# Reshaping an antibody Fv against a HicA toxin

Our target was a bacterial HicA family toxin from a type II toxin-antitoxin system.

Target sequence: MPKAVEMWLWLEFLKAQGLVYIRTHASHDIYDRPDNSLLRNITVRPNKDDEVPMTHMKTSLQTLGLQMKDFTEWQKQRGKGNKKKKVVQPEKKATDSE

Starting antibody Fv: VH: QVQLQESGPGLVAPSQSLSITCTVSGFSLTDYQMNWVRQPPGKGLEWLGMIKEGGRTAYNSALKSRLSISKDNSKSQVFLKMNSLHTDDTARYYCARQDDLTMAYWGQGTTLTVSS VL: DIVLTQSPASLSASVGETVTITCRASGNINKNLAWYQQKQGKSPQLLVYSASSLADGVPSRFSGSGSGTQYSLKINSLQPEDFGSYYCQHTLRGPATFGGGTKLEIK

Backbone model:
Amino acid sequence: MPKAVEMWLWLEFLKAQGLVYIRTHASHDIYDRPDNSLLRNITVRPNKDDEVPMTHMKTSLQTLGLQMKDFTEWQKQRGKGNKKKKVVQPEKKATDSE
Amino acid sequence: QVQLQESGPGLVAPSQSLSITCTVSGFSLTDYQMNWVRQPPGKGLEWLGMIKEGGRTAYNSALKSRLSISKDNSKSQVFLKMNSLHTDDTARYYCARQDDLTMAYWGQGTTLTVSS
Amino acid sequence: DIVLTQSPASLSASVGETVTITCRASGNINKNLAWYQQKQGKSPQLLVYSASSLADGVPSRFSGSGSGTQYSLKINSLQPEDFGSYYCQHTLRGPATFGGGTKLEIK
């Protein structure tokens, strides 16, 4: 059985793809590239322990121009690299708001 | 029903500025991204830019220095401004609502002629 | 920026014929491609999204296909109402550029 993907892991993947937090709207955190180049923003539920629906993952991967295999390969490589120091880039809060 | 209607000045002299308004109904601008596209006479479609539901914008890189897109959610209006007009900016200008990743709803367009 | 090259730039065909229009991307767009039809004097209308999914109300004689950098729109049994221009657009990222268009004339 494939393991459920929790929001914190999914968010880590999104950040690895270069996405940054923009704002919160309608109980969701909204992510984009810094240059605003996603054709639609990606939403993330605020509870990091929630399960990510498979359909939401597939839709978000399409927005990134990726496939599910890109996530599973990343997750596989993440497991190998997590035994070493992980450099976390500081997230910048978006300056524009609704 | 979803409706979009562009309105603009029709005729503008070179070096002047363009302002076109897209008035929408049947949906809220807080829920949808909006795109601007133009089409010179007898030529193809050119994407100009977009405004996301939260107000962030992105532009065609070749035109970025001259373009500005904004909106007024309460008036259901999206605005396209373009500075330093040339005769090459003569075109029909469209606004379009983005559904998912594509533009499923288009206005009828408004024609801008740039002529001295 | 992703550049889309459409071919042919124009073509003429008879009612009942099958035509194919192609769109080549300068990089892998992973089926993030849309097709639009613009009938003479009208606004563009969405035909195909995600390379092969038909938009609501589009006749089944239209079909989209392709992957990677190569995509096609096929029109089977061409009808008089199919004349006009056809545009591909990538939906990978901004700027979401269009192809140069294909003008389809019905003999």

All structures and outcomes here came from computation, and none was measured in an experiment.

## The light-chain loops near Leu39 and Gly65

We began with L:G94L, and the modelled interface improved. (H: and L: mark the antibody's heavy and light chains, each numbered sequentially; unprefixed residues are the target's.) Glycine had offered only a backbone hydrogen bond to Ser37. Leucine kept that bond and settled against Ser37, Leu38 and Leu39. Covering this largely nonpolar patch probably outweighed the heavy-chain contacts that were lost. This design became the reference, the best so far, on which the next step was built and against which it was judged.

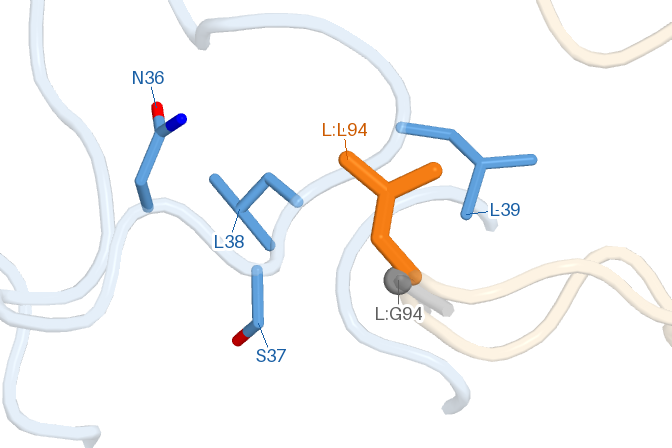
L:G94L beside Ser37, Leu38 and Leu39, with the old side chain in gray, the new one in orange and target residues in blue. The close-ups each come from a single predicted structure, whose polar contacts are dashed; the description keeps to bonds found in a majority of the models.

Next came L:N30Y, which ranked lower and was dropped. Asparagine had hydrogen-bonded to the backbone of Gly65, whereas tyrosine merely rested against that residue, and H:Leu101 lost touch with Arg40. The ring may have been too bulky for this spot.

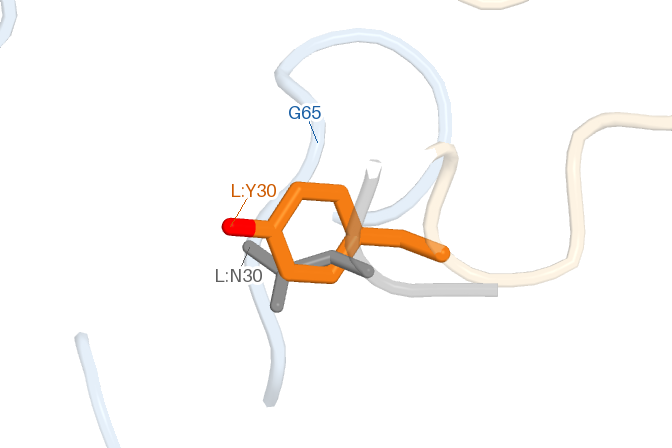
L:N30Y next to the target's Gly65.

## Around Arg23, Asn36 and Arg40

Together, H:E53D and H:D100G were predicted to boost binding, and both entered the reference. Yet H:Glu53 had formed a salt bridge with Arg23, H:Asp100 had formed one with Arg40, and their successors hardly reached the target. H:Met50 regained its contact with Leu39, but the contacts did not really explain the gain.

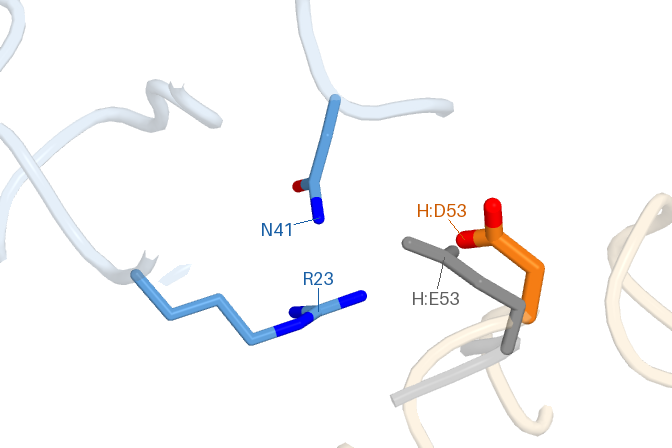
H:E53D with the target's Arg23 and Asn41.

With H:R56G and L:L94P, the modelled interface deteriorated, so the reference stood. Glycine gave up the arginine's packing against Ile22 and Asn36. Proline, which has no backbone NH to donate, lost the hydrogen bond to Ser37 as well as the contact with Leu38. Either replacement could have been responsible.

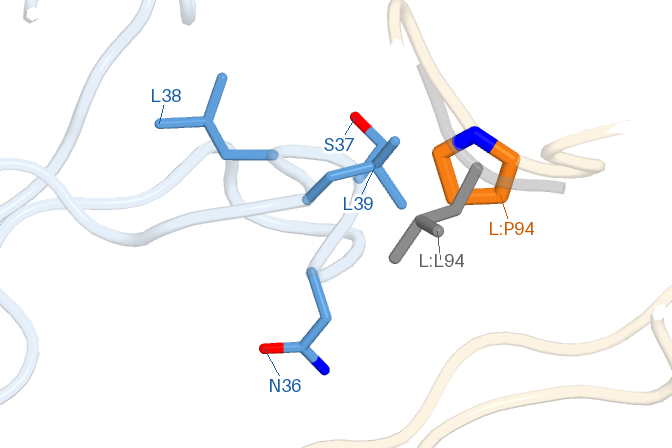
L:L94P along the target's Asn36 to Leu39.

The following step combined H:Q33M with L:N30V, and the design was more likely to bind, by the model. Glutamine had lain against Arg40, and methionine reached Leu39 too. Valine traded the hydrogen bond to Gly65 for packing against Gly65 and Gln67. Elsewhere, new hydrogen bonds joined H:Thr30 to His25, H:Asp53 to Asn41 and H:Arg56 to Asn36. Nonpolar side chains plausibly fitted these surfaces better, though the credit could not be divided. Both were carried forward.

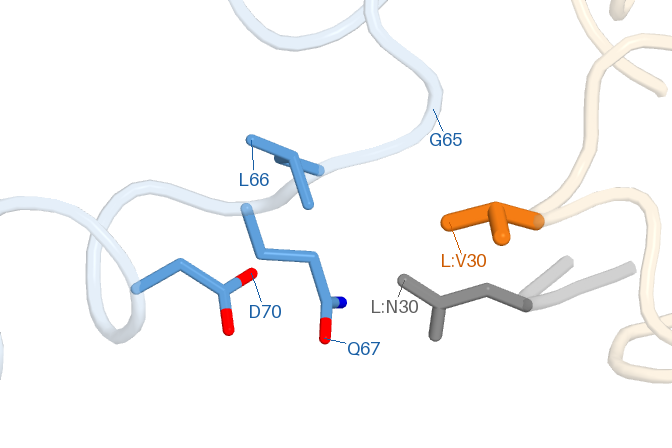
L:N30V near the target's Gly65, Leu66 and Gln67.

Against this new reference, H:D53S was predicted to bind worse and was set aside. By now the aspartate held a salt bridge with Arg23 and a hydrogen bond with Asn41. Serine managed only a hydrogen bond to Arg23, suggesting that the negative charge was useful here.

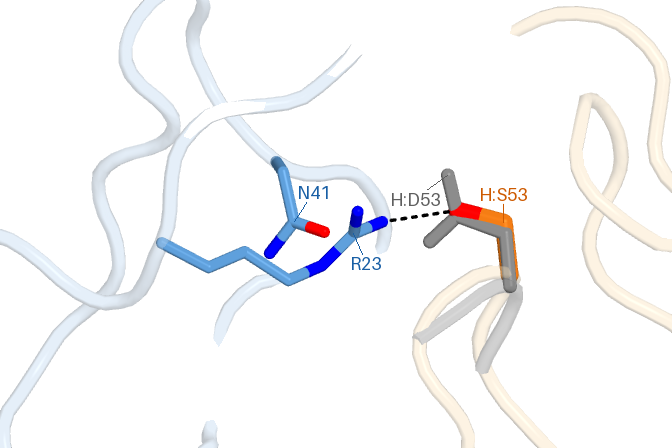
H:D53S with the target's Arg23 and Asn41.

## CDR-L3 and the surrounding loops

L:R93Y left the ranking about where it was and was not adopted. Arginine and tyrosine alike only grazed Arg33, Ser37 and Leu39, so this side chain seemed to contribute little. The bond from H:Thr30 to His25 disappeared at no evident cost.

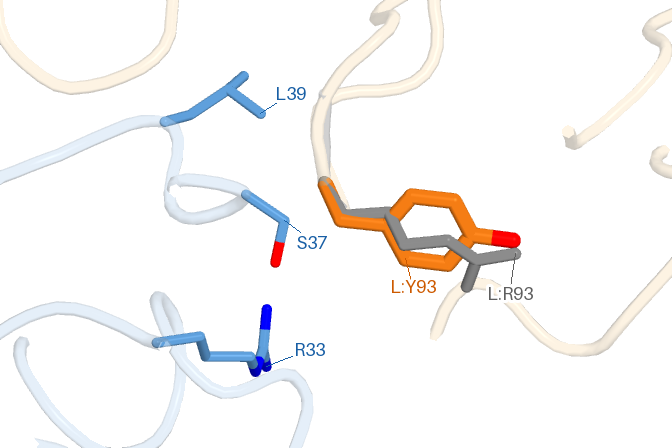
L:R93Y near the target's Arg33, Ser37 and Leu39.

The pair H:G54E and L:N32K ranked lower, and neither was kept. Both original residues had scarcely met the target. Glutamate now formed a salt bridge with Arg23, touched Ile30 and hydrogen-bonded to Asn41, while lysine engaged Gln62 and Gly65. However, H:Thr30 and H:Asp31 let go of His25, and H:Met33 left Leu39. The new contacts may have come at the expense of a better existing fit.

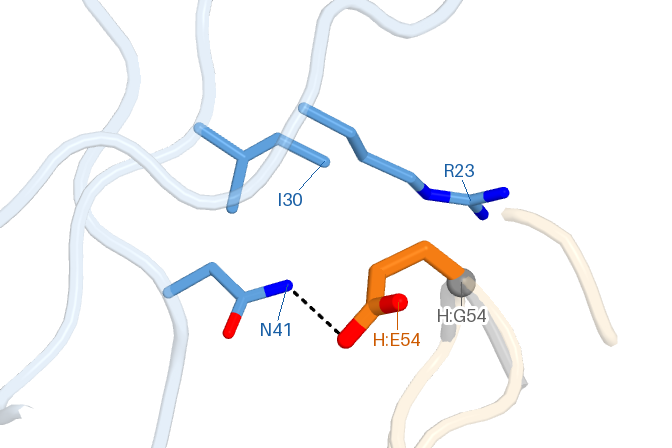
H:G54E with Arg23, Ile30 and Asn41, the old binder laid onto the new pose.

L:L92W was predicted to diminish binding sharply and was discarded. Leucine had only brushed the target, whereas tryptophan pressed against Leu64 and Gly65. Its neighbour L:Arg93 gained a salt bridge with Asp35 but came close to the like-charged Arg33, and the His25 bonds and the contact of H:Met33 with Leu39 vanished. The large ring probably shifted how the antibody sat.

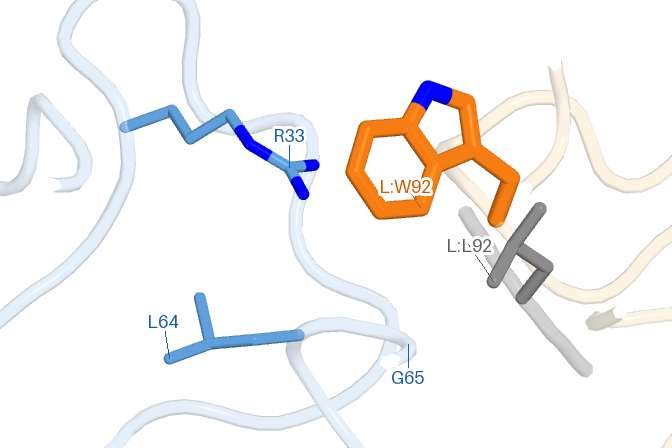
L:L92W with the target's Arg33, Leu64 and Gly65.

## The heavy-chain loops facing Leu39 and Arg40

H:G100L ranked far below the reference, which kept its glycine. Leucine packed against Arg40, which glycine had hardly touched, and no other contact changed, so the contacts offered no explanation. Perhaps the loop needed glycine's small size or backbone freedom.

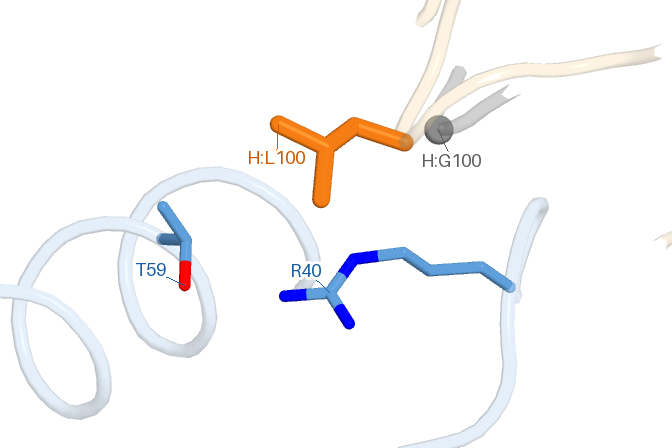
H:G100L beside the target's Arg40 and Thr59.

Restoring two starting residues, through H:G100D and L:L94G, made the design less likely to bind, by the model. The salt bridge with Arg40 returned, but the leucine's cover over Ser37, Leu38 and Leu39 went, as did the His25 bonds. This agreed with the first step, and the reference stayed unchanged.

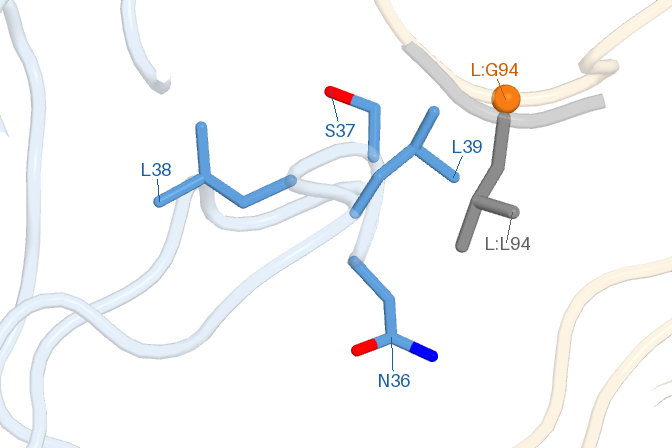
L:L94G along the target's Asn36 to Leu39.

When H:M33F was combined with H:K52V, the design was predicted to bind far worse and was rejected. The model could not place it reliably, so its contacts were unknown. In the reference, methionine lay against Leu39 and Arg40, while lysine formed a salt bridge with Asp32 and hydrogen bonds to Asn36 and the Leu38 backbone. Valine's side chain could supply none of those polar links, although phenylalanine may also have done harm.

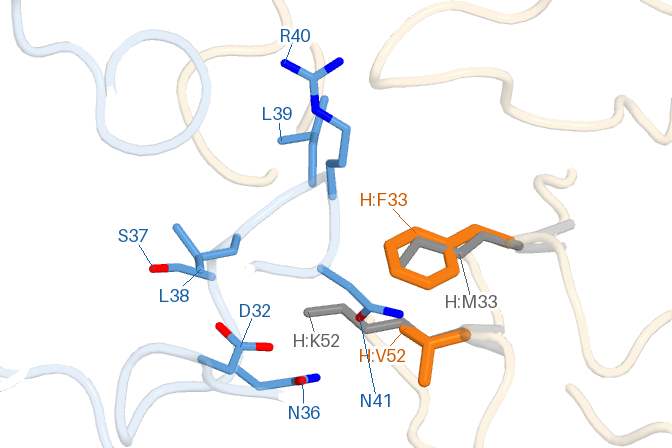
H:K52V and H:M33F laid onto the earlier design's pose, with Asp32 and Asn36 to Asn41.

The modelled interface deteriorated greatly with H:L101N and L:A96L, and neither went forward. H:Leu101 had spanned Leu39, Arg40 and Gln62, but asparagine retained only Leu39. L:Leu96 touched Leu39 as alanine had, and H:Gln98 lost its hydrogen bond to that residue's backbone. Lost nonpolar surface and crowding were both plausible causes.

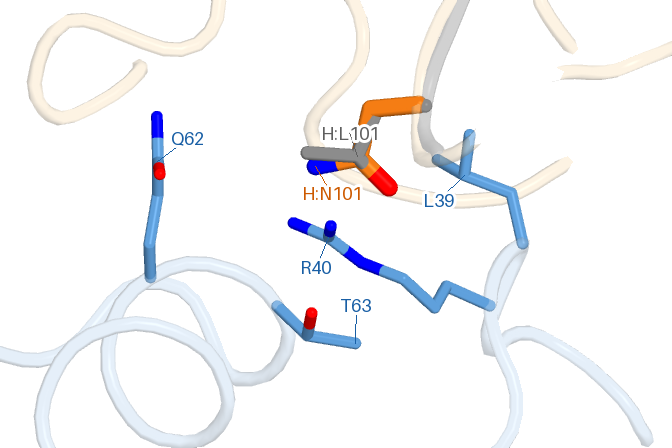
H:L101N with the target's Leu39, Arg40, Gln62 and Thr63.

## CDR-H2 and the loop around Asn36

A design carrying H:R56F and L:R93H was much less likely to bind, by the model, and was left behind. Phenylalanine preserved the packing against Ile22 and Asn36 but lost the hydrogen bond to Asn36. Histidine stayed as peripheral as L:Arg93 had been. That pointed toward the loss of H:Arg56, though no step tested it alone.

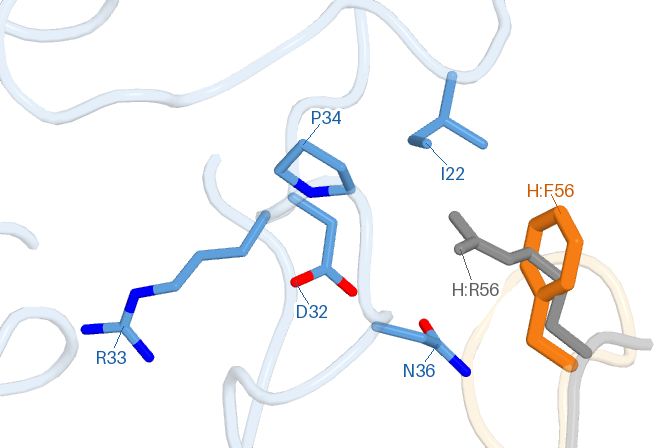
H:R56F near the target's Ile22, Asp32 and Asn36.

H:G54E with L:L94H ranked much lower, leaving the reference in place. Glutamate added a hydrogen bond to Asn41 that glycine had lacked. Histidine kept the backbone bond to Ser37 but, unlike leucine, missed Leu38. The His25 bonds broke again, as did the bond from H:Lys52 to the Asn36 backbone. Either newcomer might have disturbed the fit.

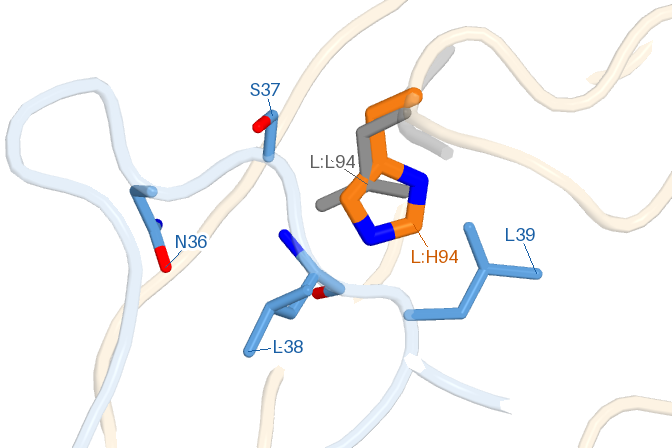
L:L94H along the target's Asn36 to Leu39.

The replacements H:K52R and H:G54A were predicted to diminish binding greatly and were not retained. Arginine preserved the salt bridge with Asp32 and reached Asn41, but lost lysine's packing against Asn36 and the bond to its backbone. Alanine, like glycine, only skimmed Arg23. The His25 bonds and the contact of H:Met33 with Leu39 also went, hinting that this loop had little room for extra bulk.

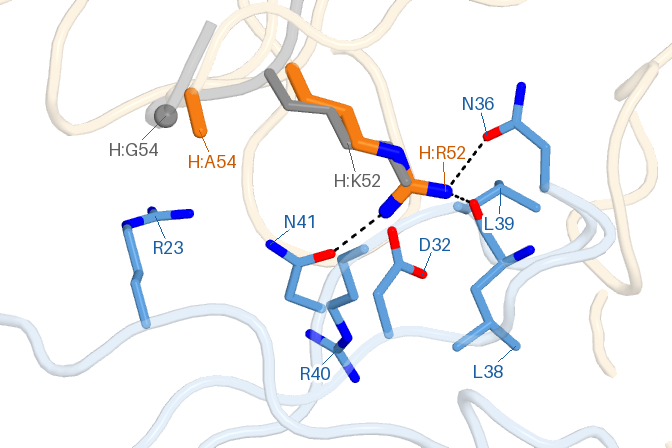
H:K52R and H:G54A with the target's Arg23, Asp32, Asn36 and Asn41.

Pairing H:T57L with H:L101V gave a design predicted to bind worse, and the reference held. H:Leu57 kept threonine's hydrogen bond to Asn36, which ran through the antibody's backbone. The shorter H:Val101 still met Leu39 and Arg40 but fell short of Gln62, and L:Val30 slipped off Gln67. New light-chain hydrogen bonds to Gln62 apparently did not compensate.

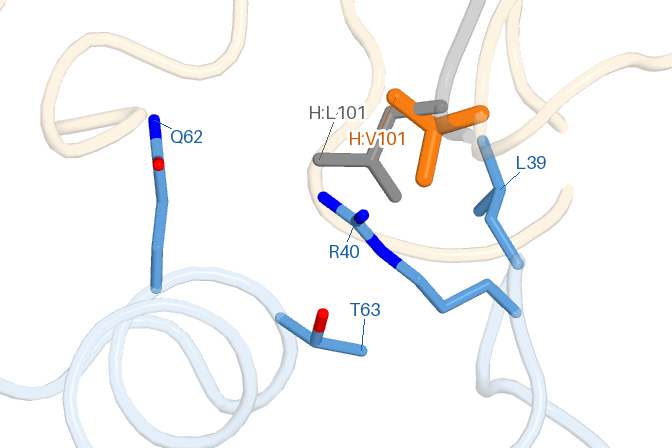
H:L101V with the target's Leu39, Arg40, Gln62 and Thr63.

## The interface as a whole

The best design was the reference reached at the fifth step, carrying H:Q33M, H:E53D, H:D100G, L:N30V and L:G94L. It ranked far higher than the start, and its interface was predicted with confidence.

Final sequence: VH: QVQLQESGPGLVAPSQSLSITCTVSGFSLTDYMMNWVRQPPGKGLEWLGMIKDGGRTAYNSALKSRLSISKDNSKSQVFLKMNSLHTDDTARYYCARQDGLTMAYWGQGTTLTVSS VL: DIVLTQSPASLSASVGETVTITCRASGNIVKNLAWYQQKQGKSPQLLVYSASSLADGVPSRFSGSGSGTQYSLKINSLQPEDFGSYYCQHTLRLPATFGGGTKLEIK

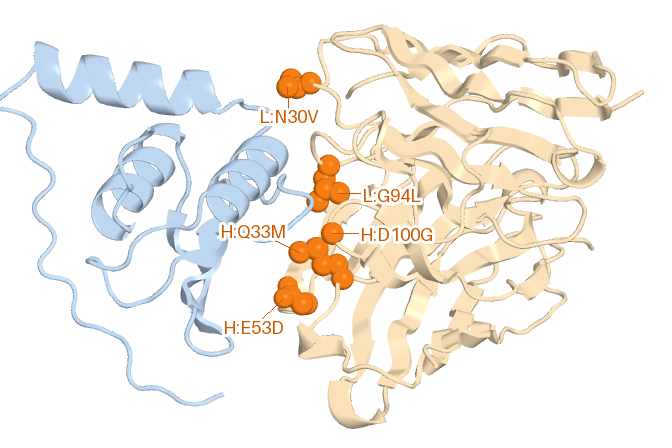
The whole final complex, with the target in pale blue, the binder in pale orange and the side chains that differ from the start as orange spheres.

So what did this target want? The predictions favored nonpolar cover around Leu39. The clearest evidence was for L:Leu94, with support from paired replacements for H:Leu101 and H:Met33. Beside that patch, they favored charged side chains able to form hydrogen bonds: H:Lys52 for Asp32 and Asn36, H:Asp53 for Arg23 and Asn41, and H:Arg56 for Asn36.

Elsewhere the predictions leaned toward compact residues, namely H:Gly100 and, less certainly, H:Gly54, L:Ala96 and L:Val30. They disfavored large aromatic rings near Gly65, and shorter or polar substitutes for H:Leu101 and L:Leu94. An added contact was no guarantee of progress, since several designs gained one locally, lost others across the interface and ranked lower.